User: What surface of the target does this antibody Fv cover? The target is a Mycobacterium protein containing a transcription elongation factor GreA/GreB C-terminal domain.

Target: MDRLLRTGPAPSDNSDVLPGGTQVTLKFADGEVVTMHVISIVEETPVGREAETLTARSPLALALVGHKAGDKVTYSTPQGESQVELVALKLPK

Starting Fv: VH: EVQLVESGGGLVQPGGSLRLSCAASGFSVRRYAIHWVRQAPGKGLEWVAEFKSRELKIYYADSVKGRFTISADTSKNTAYLQMNSLRAEDTAVYYCARARGPHYFDDNDVGLEYWGQGTLVTVSS VL: DIQMTQSPSSLSASVGDRVTITCRASQSIGDYFAWYQQKPGKAPKLLIYSASSLQSGVPSRFSGSRSGTDFTLTISSLQPEDFATYYCQQFYSGISTFGQGTKVEIK

Co-folded model of the target and the binder:
């Protein structure tokens, strides 16, 4: 249901990833609600903010592509499937 | 600075129970997977269990499944290993360790980056 | 059930030698793999993560590589402080496993 404003730079030509600078607010299985900051490469991770940073090609970030606020999103790793709720998504300006 | 401190080891008789604690600082146990790894005297490393608190996913080695329970108390930033029905072959130094990445395995997040000092569990009559 | 077969079980080498330790996975595991060093009486130390990436603070004489299911740890010029036991570990399945270890002795 969240209405997102597209006021930032155009998304990259690679539409299969979230653009760097995207903010996603997620509700995890343990009930924690966290705002994650999407980065393009892991070397951009701010010191001390690793748990609030999401690389664009991680399994979770890839699964979020094309979803909107209110969606329950399943992502897969070799170990199995997990689910989050996408509470909000804000593209970069 | 990231630190892990194990406690709760000791001497216990076969069939007994013991609870190990892993007190964490410098990160949240809610946001990083915690592993337990053991090493019997003079032997190699054996992976025991993993808890991904954020995903509520728990995995156990077959050798301990049904006897050991991993858990965490996020308010105390502490992980636990409850060990029941202990056997002589459970005698080992028990380490807790933190995964390198906070959530998900991508190419840069695999490995156990931080380890505690270990706590000795001796199961003997 | 993924088995990690490590070789050799032990070796002796001189300071300055190039040392190679191998680990073979029983199935494809991609780069879900790490190398550790352990000295007597101490906790293991991460050397190589994600098969080939050097952990911060680890000397550049250590390197890791993968070819299919075969993983290699190389010490390009062995130093006295490299006397230790080395372990590999896979993280691909929910049940992780270690190799049995390789003890490196310095002549």
């Amino acid at each position: 249901m969240d209405r997102l404003l597209r006021t930032g730079p155009a998304p990259s030509d690679n539409s299969d990833v979230l653009p760097g600078g995207t903010q996603v607010t997620l509700k995890f299985a343990d009930g924690e609600v966290v705002t994650m900051h999407v980065i393009s490469i892991v070397e951009e991770t701010p010191v001390g903010r690793e748990a609030e940073t999401l690389t664009a090609r991680s399994p979770l970030a890839l699964a979020l592509v094309g979803h909107k606020a209110g969606d329950k999103v399943t992502y897969s790793t070799p170990q199995g499937e997990s689910q989050v709720e996408l509470v909000a998504l804000k593209l970069p300006k | 600075e990231v630190q892990l401190v194990e406690s709760g080891g000791g001497l216990v008789q076969p069939g007994g129970s013991l609870r190990l604690s892993c007190a964490a600082s410098g990160f949240s146990v809610r946001r990083y997977a915690i592993h337990w790894v053991r090493q019997a005297p003079g032997k190699g490393l054996e992976w025991v269990a993993e808890f991904k608190s954020r995903e509520l996913k728990i995995y156990y080695a077959d050798s301990v499944k049904g006897r050991f329970t991993i858990s965490a108390d996020t308010s105390k930033n502490t992980a636990y290993l409850q060990m029941n029905s202990l056997r002589a072959e459970d005698t080992a130094v028990y380490y807790c360790a933190r995964a390198r990445g906070p959530h998900y395995f991508d190419d840069n997040d695999v490995g156990l980056e931080y380890w505690g000092q270990g706590t000795l569990v001796t199961v003997s009559s | 059930d993924i088995q990690m077969t490590q070789s050799p079980s032990s070796l002796s080498a001189s300071v300055g030698d190039r040392v190679t330790i191998t680990c073979r996975a029983s199935q494809s595991i991609g780069d879900y793999f790490a190398w550790y060093q352990q000295k007597p009486g101490k906790a293991p130390k991460l050397l190589i993560y994600s098969a080939s990436s050097l952990q911060s603070g680890v000397p550049s004489r250590f390197s890791g590589s993968r070819s299919g299911t075969d993983f290699t740890l190389t010490i390009s010029s062995l130093q006295p402080e490299d006397f230790a036991t080395y372990y590999c570990q896979q993280f691909y399945s929910g049940i992780s496993t270690f190799g049995q270890g390789t003890k490196v002795e310095i002549k």

Expert: It covers strands and loops bearing acidic residues, including Asp30, Glu32 and Glu52, along with hydrophobic Phe28 and Leu54 and the Pro78–Gln79 loop. All structures and binding effects here are computed, not measured. HC and LC mark the antibody's heavy and light chains, numbered sequentially along each; other residues belong to the target. The reference is the best design so far.

User: HC Lys52 hydrogen-bonds to Gln79. Would HC p.Lys52Arg be worth keeping for binding?

Expert: Yes, predicted binding improves, and this variant becomes the reference. Arginine keeps the bond, while HC His103 gains contact with Met36 and HC Phe105 with Pro59 and Thr77. LC Ser93 loses its backbone bond to Gln79. The longer side chain may help the neighbouring loop settle.

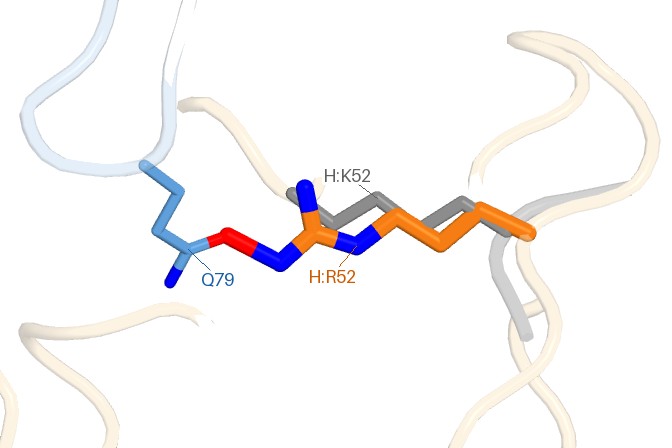
HC p.Lys52Arg beside Gln79, with the old side chain gray, the new one orange and target residues blue. Dashes in these pictures mark polar contacts in a single prediction; the text goes by what most predictions agree on, which may be fewer bonds.

User: HC Arg54 lies against Phe28, forms a salt bridge with Glu32 and hydrogen-bonds to the backbones of Ala29, Asp30 and Ala51. HC Asn108 touches Val42. Does HC p.Arg54Ile/p.Asn108Val compromise recognition?

Expert: Yes, predicted recognition suffers severely, and no reliable binding arrangement emerges. Isoleucine cannot supply arginine's charge or side-chain hydrogen bonds, though either replacement could be responsible.

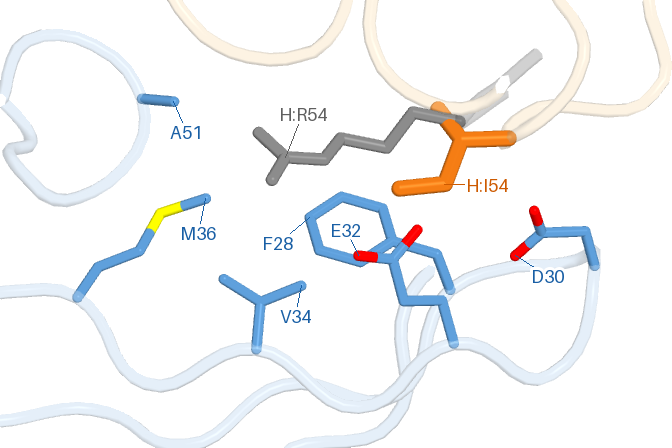
HC p.Arg54Ile near Phe28, Asp30, Glu32 and Ala51.

User: LC Gly94 only grazes Gln79. Would ordering HC p.Arg54Leu/LC p.Gly94Phe give me a better binder?

Expert: No, a much worse one is predicted, with its placement uncertain. Leucine also forfeits the salt bridge, and phenylalanine may crowd the LC loop.

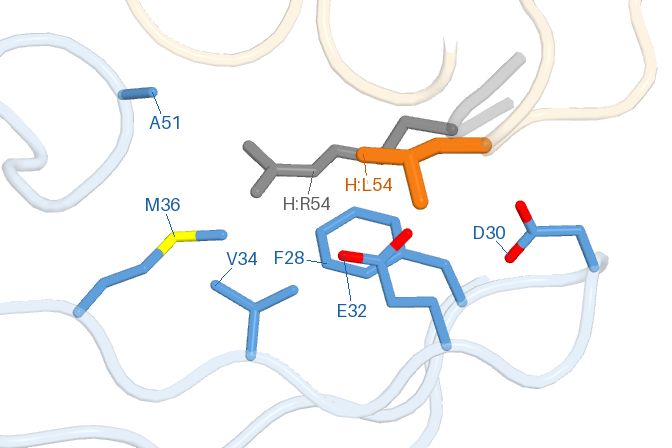
HC p.Arg54Leu near Phe28, Asp30, Glu32 and Ala51.

User: HC His103 contacts Met36 and hydrogen-bonds to the Thr53 backbone. Is HC p.Arg54Asn/p.His103Ile worth adopting?

Expert: No, computed binding declines sharply, again without a dependable pose. Asparagine is polar but short and neutral. The shared loss suggests that HC Arg54's reach and charge matter, although none of these variants changes it alone.

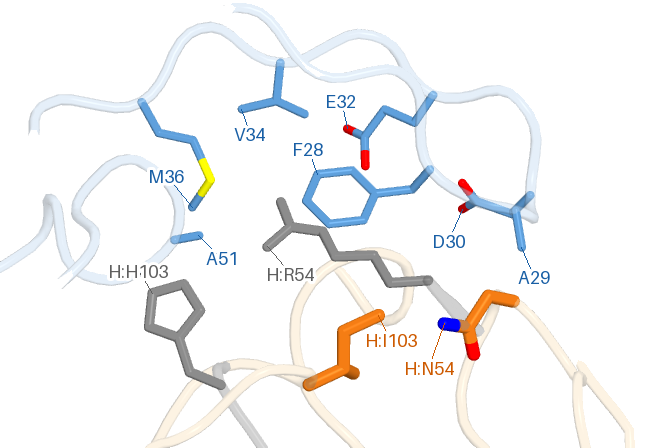
HC p.Arg54Asn/p.His103Ile laid onto the earlier design's pose, near Phe28, Glu32, Met36 and Ala51.

User: LC Ser93 now just brushes Gln79. Does LC p.Ser93Leu compromise recognition?

Expert: No, modelled recognition is essentially unaffected, so the reference stays. Leucine only skims Pro78 and Gln79, probably burying little surface. HC His103 loses Met36, and HC Phe105 loses Pro59 and Thr77, without evident cost.

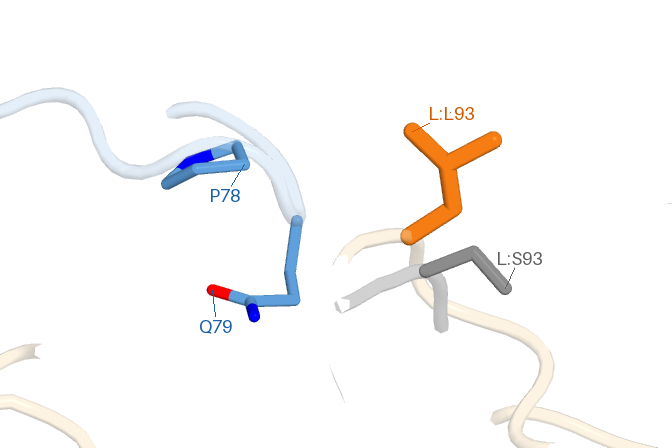
LC p.Ser93Leu beside Pro78 and Gln79.

User: HC Arg52 bonds to Gln79, and HC Phe105 rests on Ser58, Pro59, Leu60, Tyr75 and Thr77. Would HC p.Arg52Gln/p.Phe105Val give me a better binder?

Expert: No, an equivalent one is expected. Glutamine keeps the Gln79 bond, and valine meets Leu54 as the pose shifts. HC Tyr32 picks up Glu50 and Ala51, and HC His103 trades Met36 for Thr77, perhaps offsetting the lost ring and HC Asp106's lost bond to Thr55.

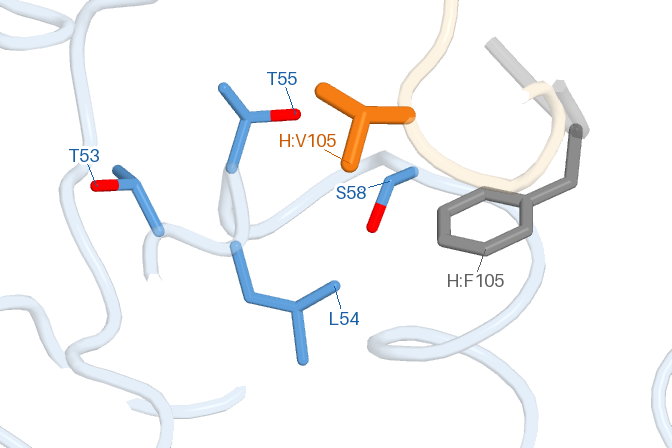
HC p.Phe105Val near Thr53, Leu54, Thr55 and Ser58, with the old binder laid onto the new pose.

User: Would HC p.Arg52Pro, at that same Gln79 contact, be worth keeping?

Expert: No, predicted binding falls steeply, leaving no trustworthy pose. Unlike lysine, arginine and glutamine, proline cannot donate a hydrogen bond, and it may distort the loop carrying HC Arg54.

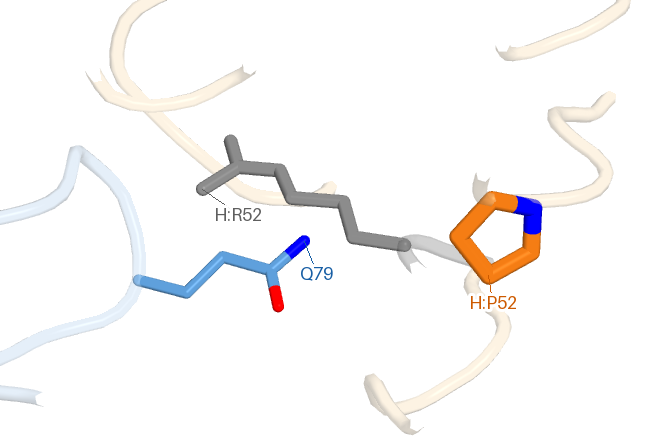
HC p.Arg52Pro beside Gln79.

User: LC Tyr92 sits against Pro78. Does LC p.Tyr92Glu compromise recognition?

Expert: Yes, recognition is predicted to weaken. Glutamate makes only glancing contact with Pro78 and Gln79. HC Tyr59 gains contact with Gln79, but LC Phe91 loses its backbone bond there. An aromatic face probably suits the proline ring better than a carboxylate does.

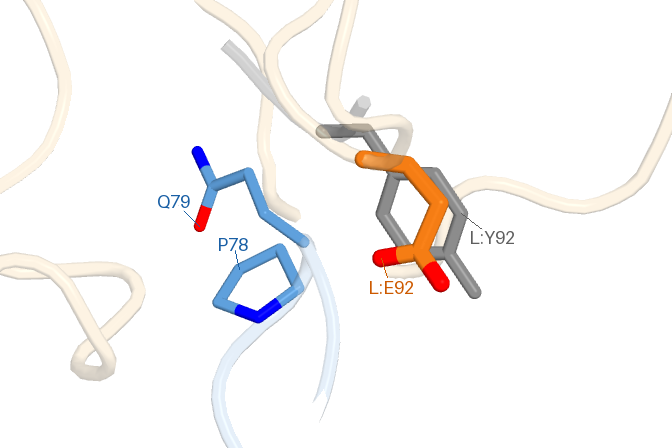
LC p.Tyr92Glu beside Pro78 and Gln79.

User: Would HC p.Phe105Val alone, replacing the ring that lies between Pro59 and Tyr75, give me a better binder?

Expert: No, the prediction is about equal. Valine scarcely reaches Pro59 and Thr77, and HC His103 leaves Met36, but HC Tyr32 again engages Glu50 and Ala51. The ring seems dispensable, possibly because those contacts compensate.

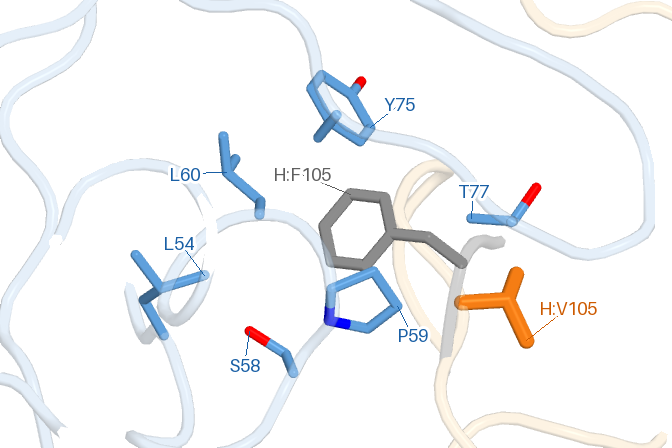
HC p.Phe105Val near Ser58, Pro59, Leu60, Tyr75 and Thr77.

User: HC Lys57 hydrogen-bonds to the Glu81 backbone. Is HC p.Lys57Thr worth adopting?

Expert: No, modelled binding drops drastically, and the Fv has no convincing placement. Threonine is probably too short for that bond and removes a positive charge near an acidic residue. One contact hardly explains so large a loss, however.

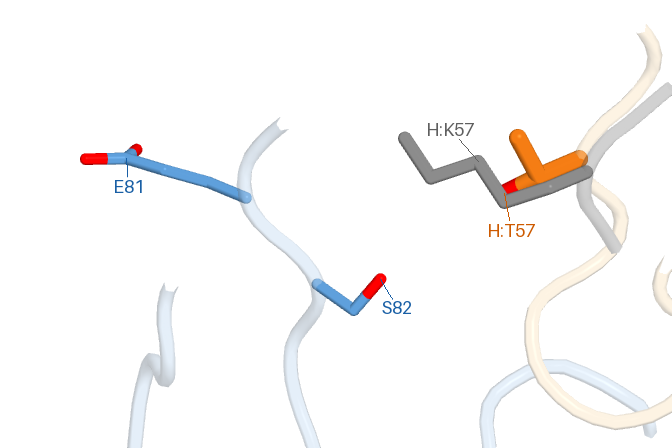
HC p.Lys57Thr beside Glu81 and Ser82.

User: HC Arg31 forms salt bridges with Glu32 and Glu52 and touches Ala51. HC Leu56 rests on Ala29 and Asp30. Does HC p.Arg31Gly/p.Leu56Thr compromise recognition?

Expert: No, predicted recognition improves, making this the reference. Glycine hardly contacts Ala51, while threonine keeps leucine's partners. The pose shifts: HC Tyr32 bonds to Glu50 and meets Ala51, and HC Ser53 bonds to Asp30. HC Arg30 loses its packing and backbone bond with Asp30, and HC His103 leaves Met36. Smaller side chains may allow a better fit, but neither replacement can be credited alone.

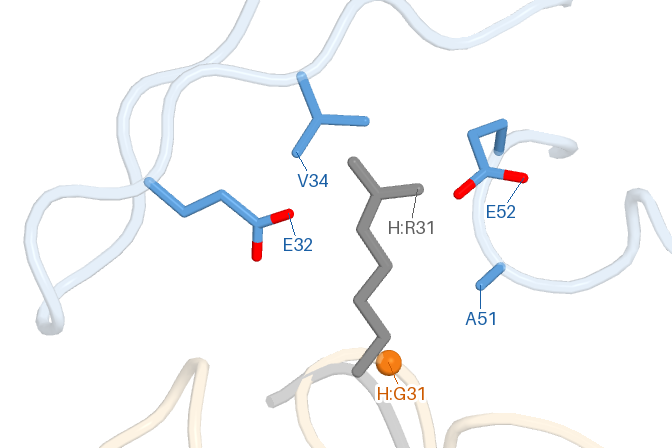
HC p.Arg31Gly near Glu32, Val34, Ala51 and Glu52.

User: HC Ser53 has that Asp30 bond, while HC Ile58 has no consistent target contact. Would ordering HC p.Ser53His/p.Ile58Lys give me a better binder?

Expert: Yes, a better one is predicted, and it becomes the reference. Histidine keeps the bond and also packs against Asp30; lysine finds no stable partner. HC Arg52, HC Glu55 and HC His103 add packing with Gln79, Ser82 and Thr77, respectively. Histidine's larger surface may help, as may lysine's charge near an acidic target, but their effects are not separated.

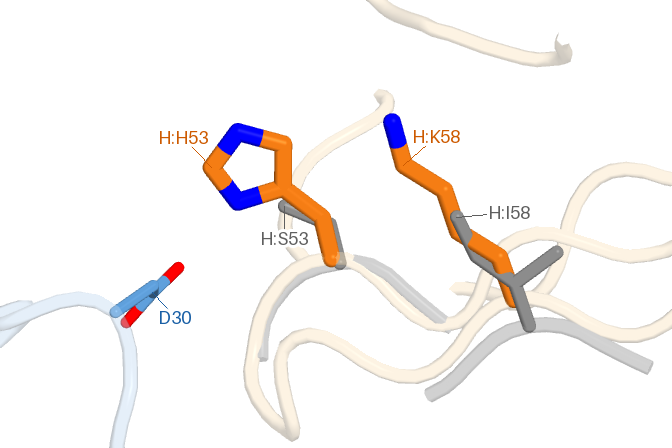
HC p.Ser53His/p.Ile58Lys, with Asp30 shown.

User: LC Tyr92 now contacts Pro78 and bonds to Gln79 through its backbone. Would LC p.Tyr92Phe be worth keeping?

Expert: Not especially; computed binding barely changes, and tyrosine stays. Phenylalanine preserves both contacts, suggesting that the hydroxyl contributes little.

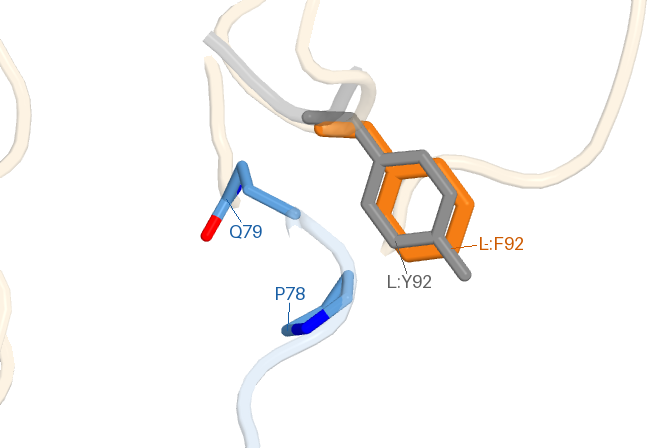
LC p.Tyr92Phe beside Pro78 and Gln79.

User: HC Glu55 packs against and hydrogen-bonds to Tyr75 and Ser82. LC Phe91 makes a backbone bond to Gln79. Does HC p.Glu55Leu/LC p.Phe91Gln compromise recognition?

Expert: Yes, modelled recognition declines. Glutamine retains the backbone bond, but leucine only touches Ser82. HC Phe105 gains Leu54, while the HC Arg30–Asp30 salt bridge and packing on Ala51 by HC Tyr32 and Thr77 by HC His103 disappear. Losing glutamate's hydrogen bonds is a plausible cause, though the LC replacement may contribute.

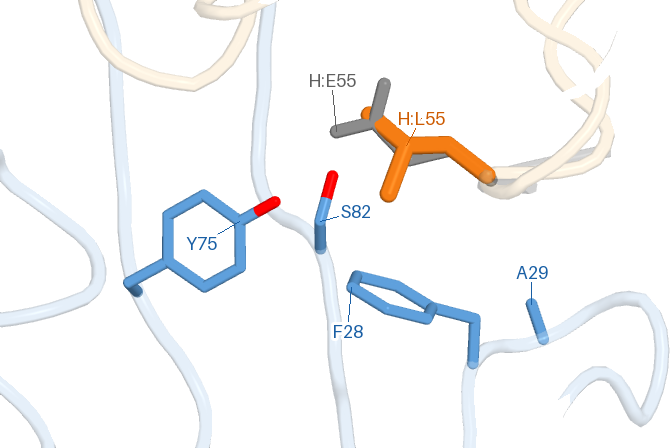
HC p.Glu55Leu near Phe28, Ala29, Tyr75 and Ser82.

User: HC Pro102 lies against Ala51, and LC Tyr92 engages Pro78 and Gln79. Would HC p.Pro102Leu/LC p.Tyr92Lys give me a better binder?

Expert: No, a worse one is expected. Leucine makes no lasting contact, and lysine merely grazes Pro78. Contacts appear at Gln79 and Val42, but others at Thr45 and Thr77 vanish, as does HC Lys57's bond to Glu81. Losing the aromatic ring probably hurts again, and removing proline may loosen the HC loop.

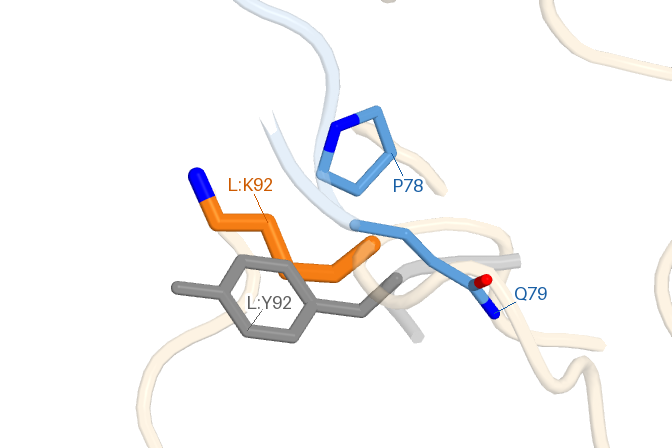
LC p.Tyr92Lys beside Pro78 and Gln79.

User: Which design comes out best overall?

Expert: The one carrying HC p.Arg31Gly/p.Lys52Arg/p.Ser53His/p.Leu56Thr/p.Ile58Lys, with LC unchanged. It is predicted to bind far better than the start, with a confidently modelled interface.

Final Fv: VH: EVQLVESGGGLVQPGGSLRLSCAASGFSVRGYAIHWVRQAPGKGLEWVAEFRHRETKKYYADSVKGRFTISADTSKNTAYLQMNSLRAEDTAVYYCARARGPHYFDDNDVGLEYWGQGTLVTVSS VL: DIQMTQSPSSLSASVGDRVTITCRASQSIGDYFAWYQQKPGKAPKLLIYSASSLQSGVPSRFSGSRSGTDFTLTISSLQPEDFATYYCQQFYSGISTFGQGTKVEIK

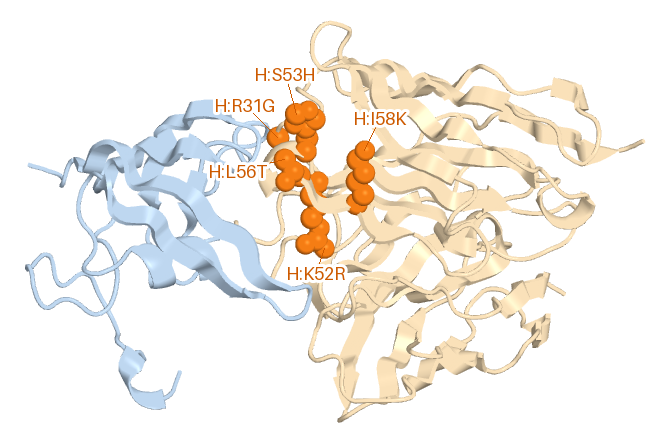
The whole final complex, with the target pale blue, the binder pale orange and side chains differing from the start as orange spheres.

User: What does this target want from a binder?

Expert: The predictions favor long, positive side chains at HC Arg54, spanning Phe28, Glu32 and Glu52, and at HC Lys57, reaching the Glu81 backbone. They favor a hydrogen-bond donor at HC 52 beside Gln79 and an aromatic ring at LC 92 against Pro78. With less certainty, they support HC His53 at Asp30, HC Glu55 at Tyr75 and Ser82, HC Pro102 at Ala51, and the small pair HC Gly31 and HC Thr56.

HC Tyr32 meets Glu50, and HC Tyr104 covers a largely hydrophobic patch including Phe28, Met36, Leu54 and Leu60, though neither is varied here. HC 105 and LC 93 appear tolerant.

The predictions argue against proline at HC 52, shorter neutral residues at HC 54 or HC 57, and charged residues at LC 92. Even on this acidic surface, a salt bridge seems worth keeping only where it suits the overall fit.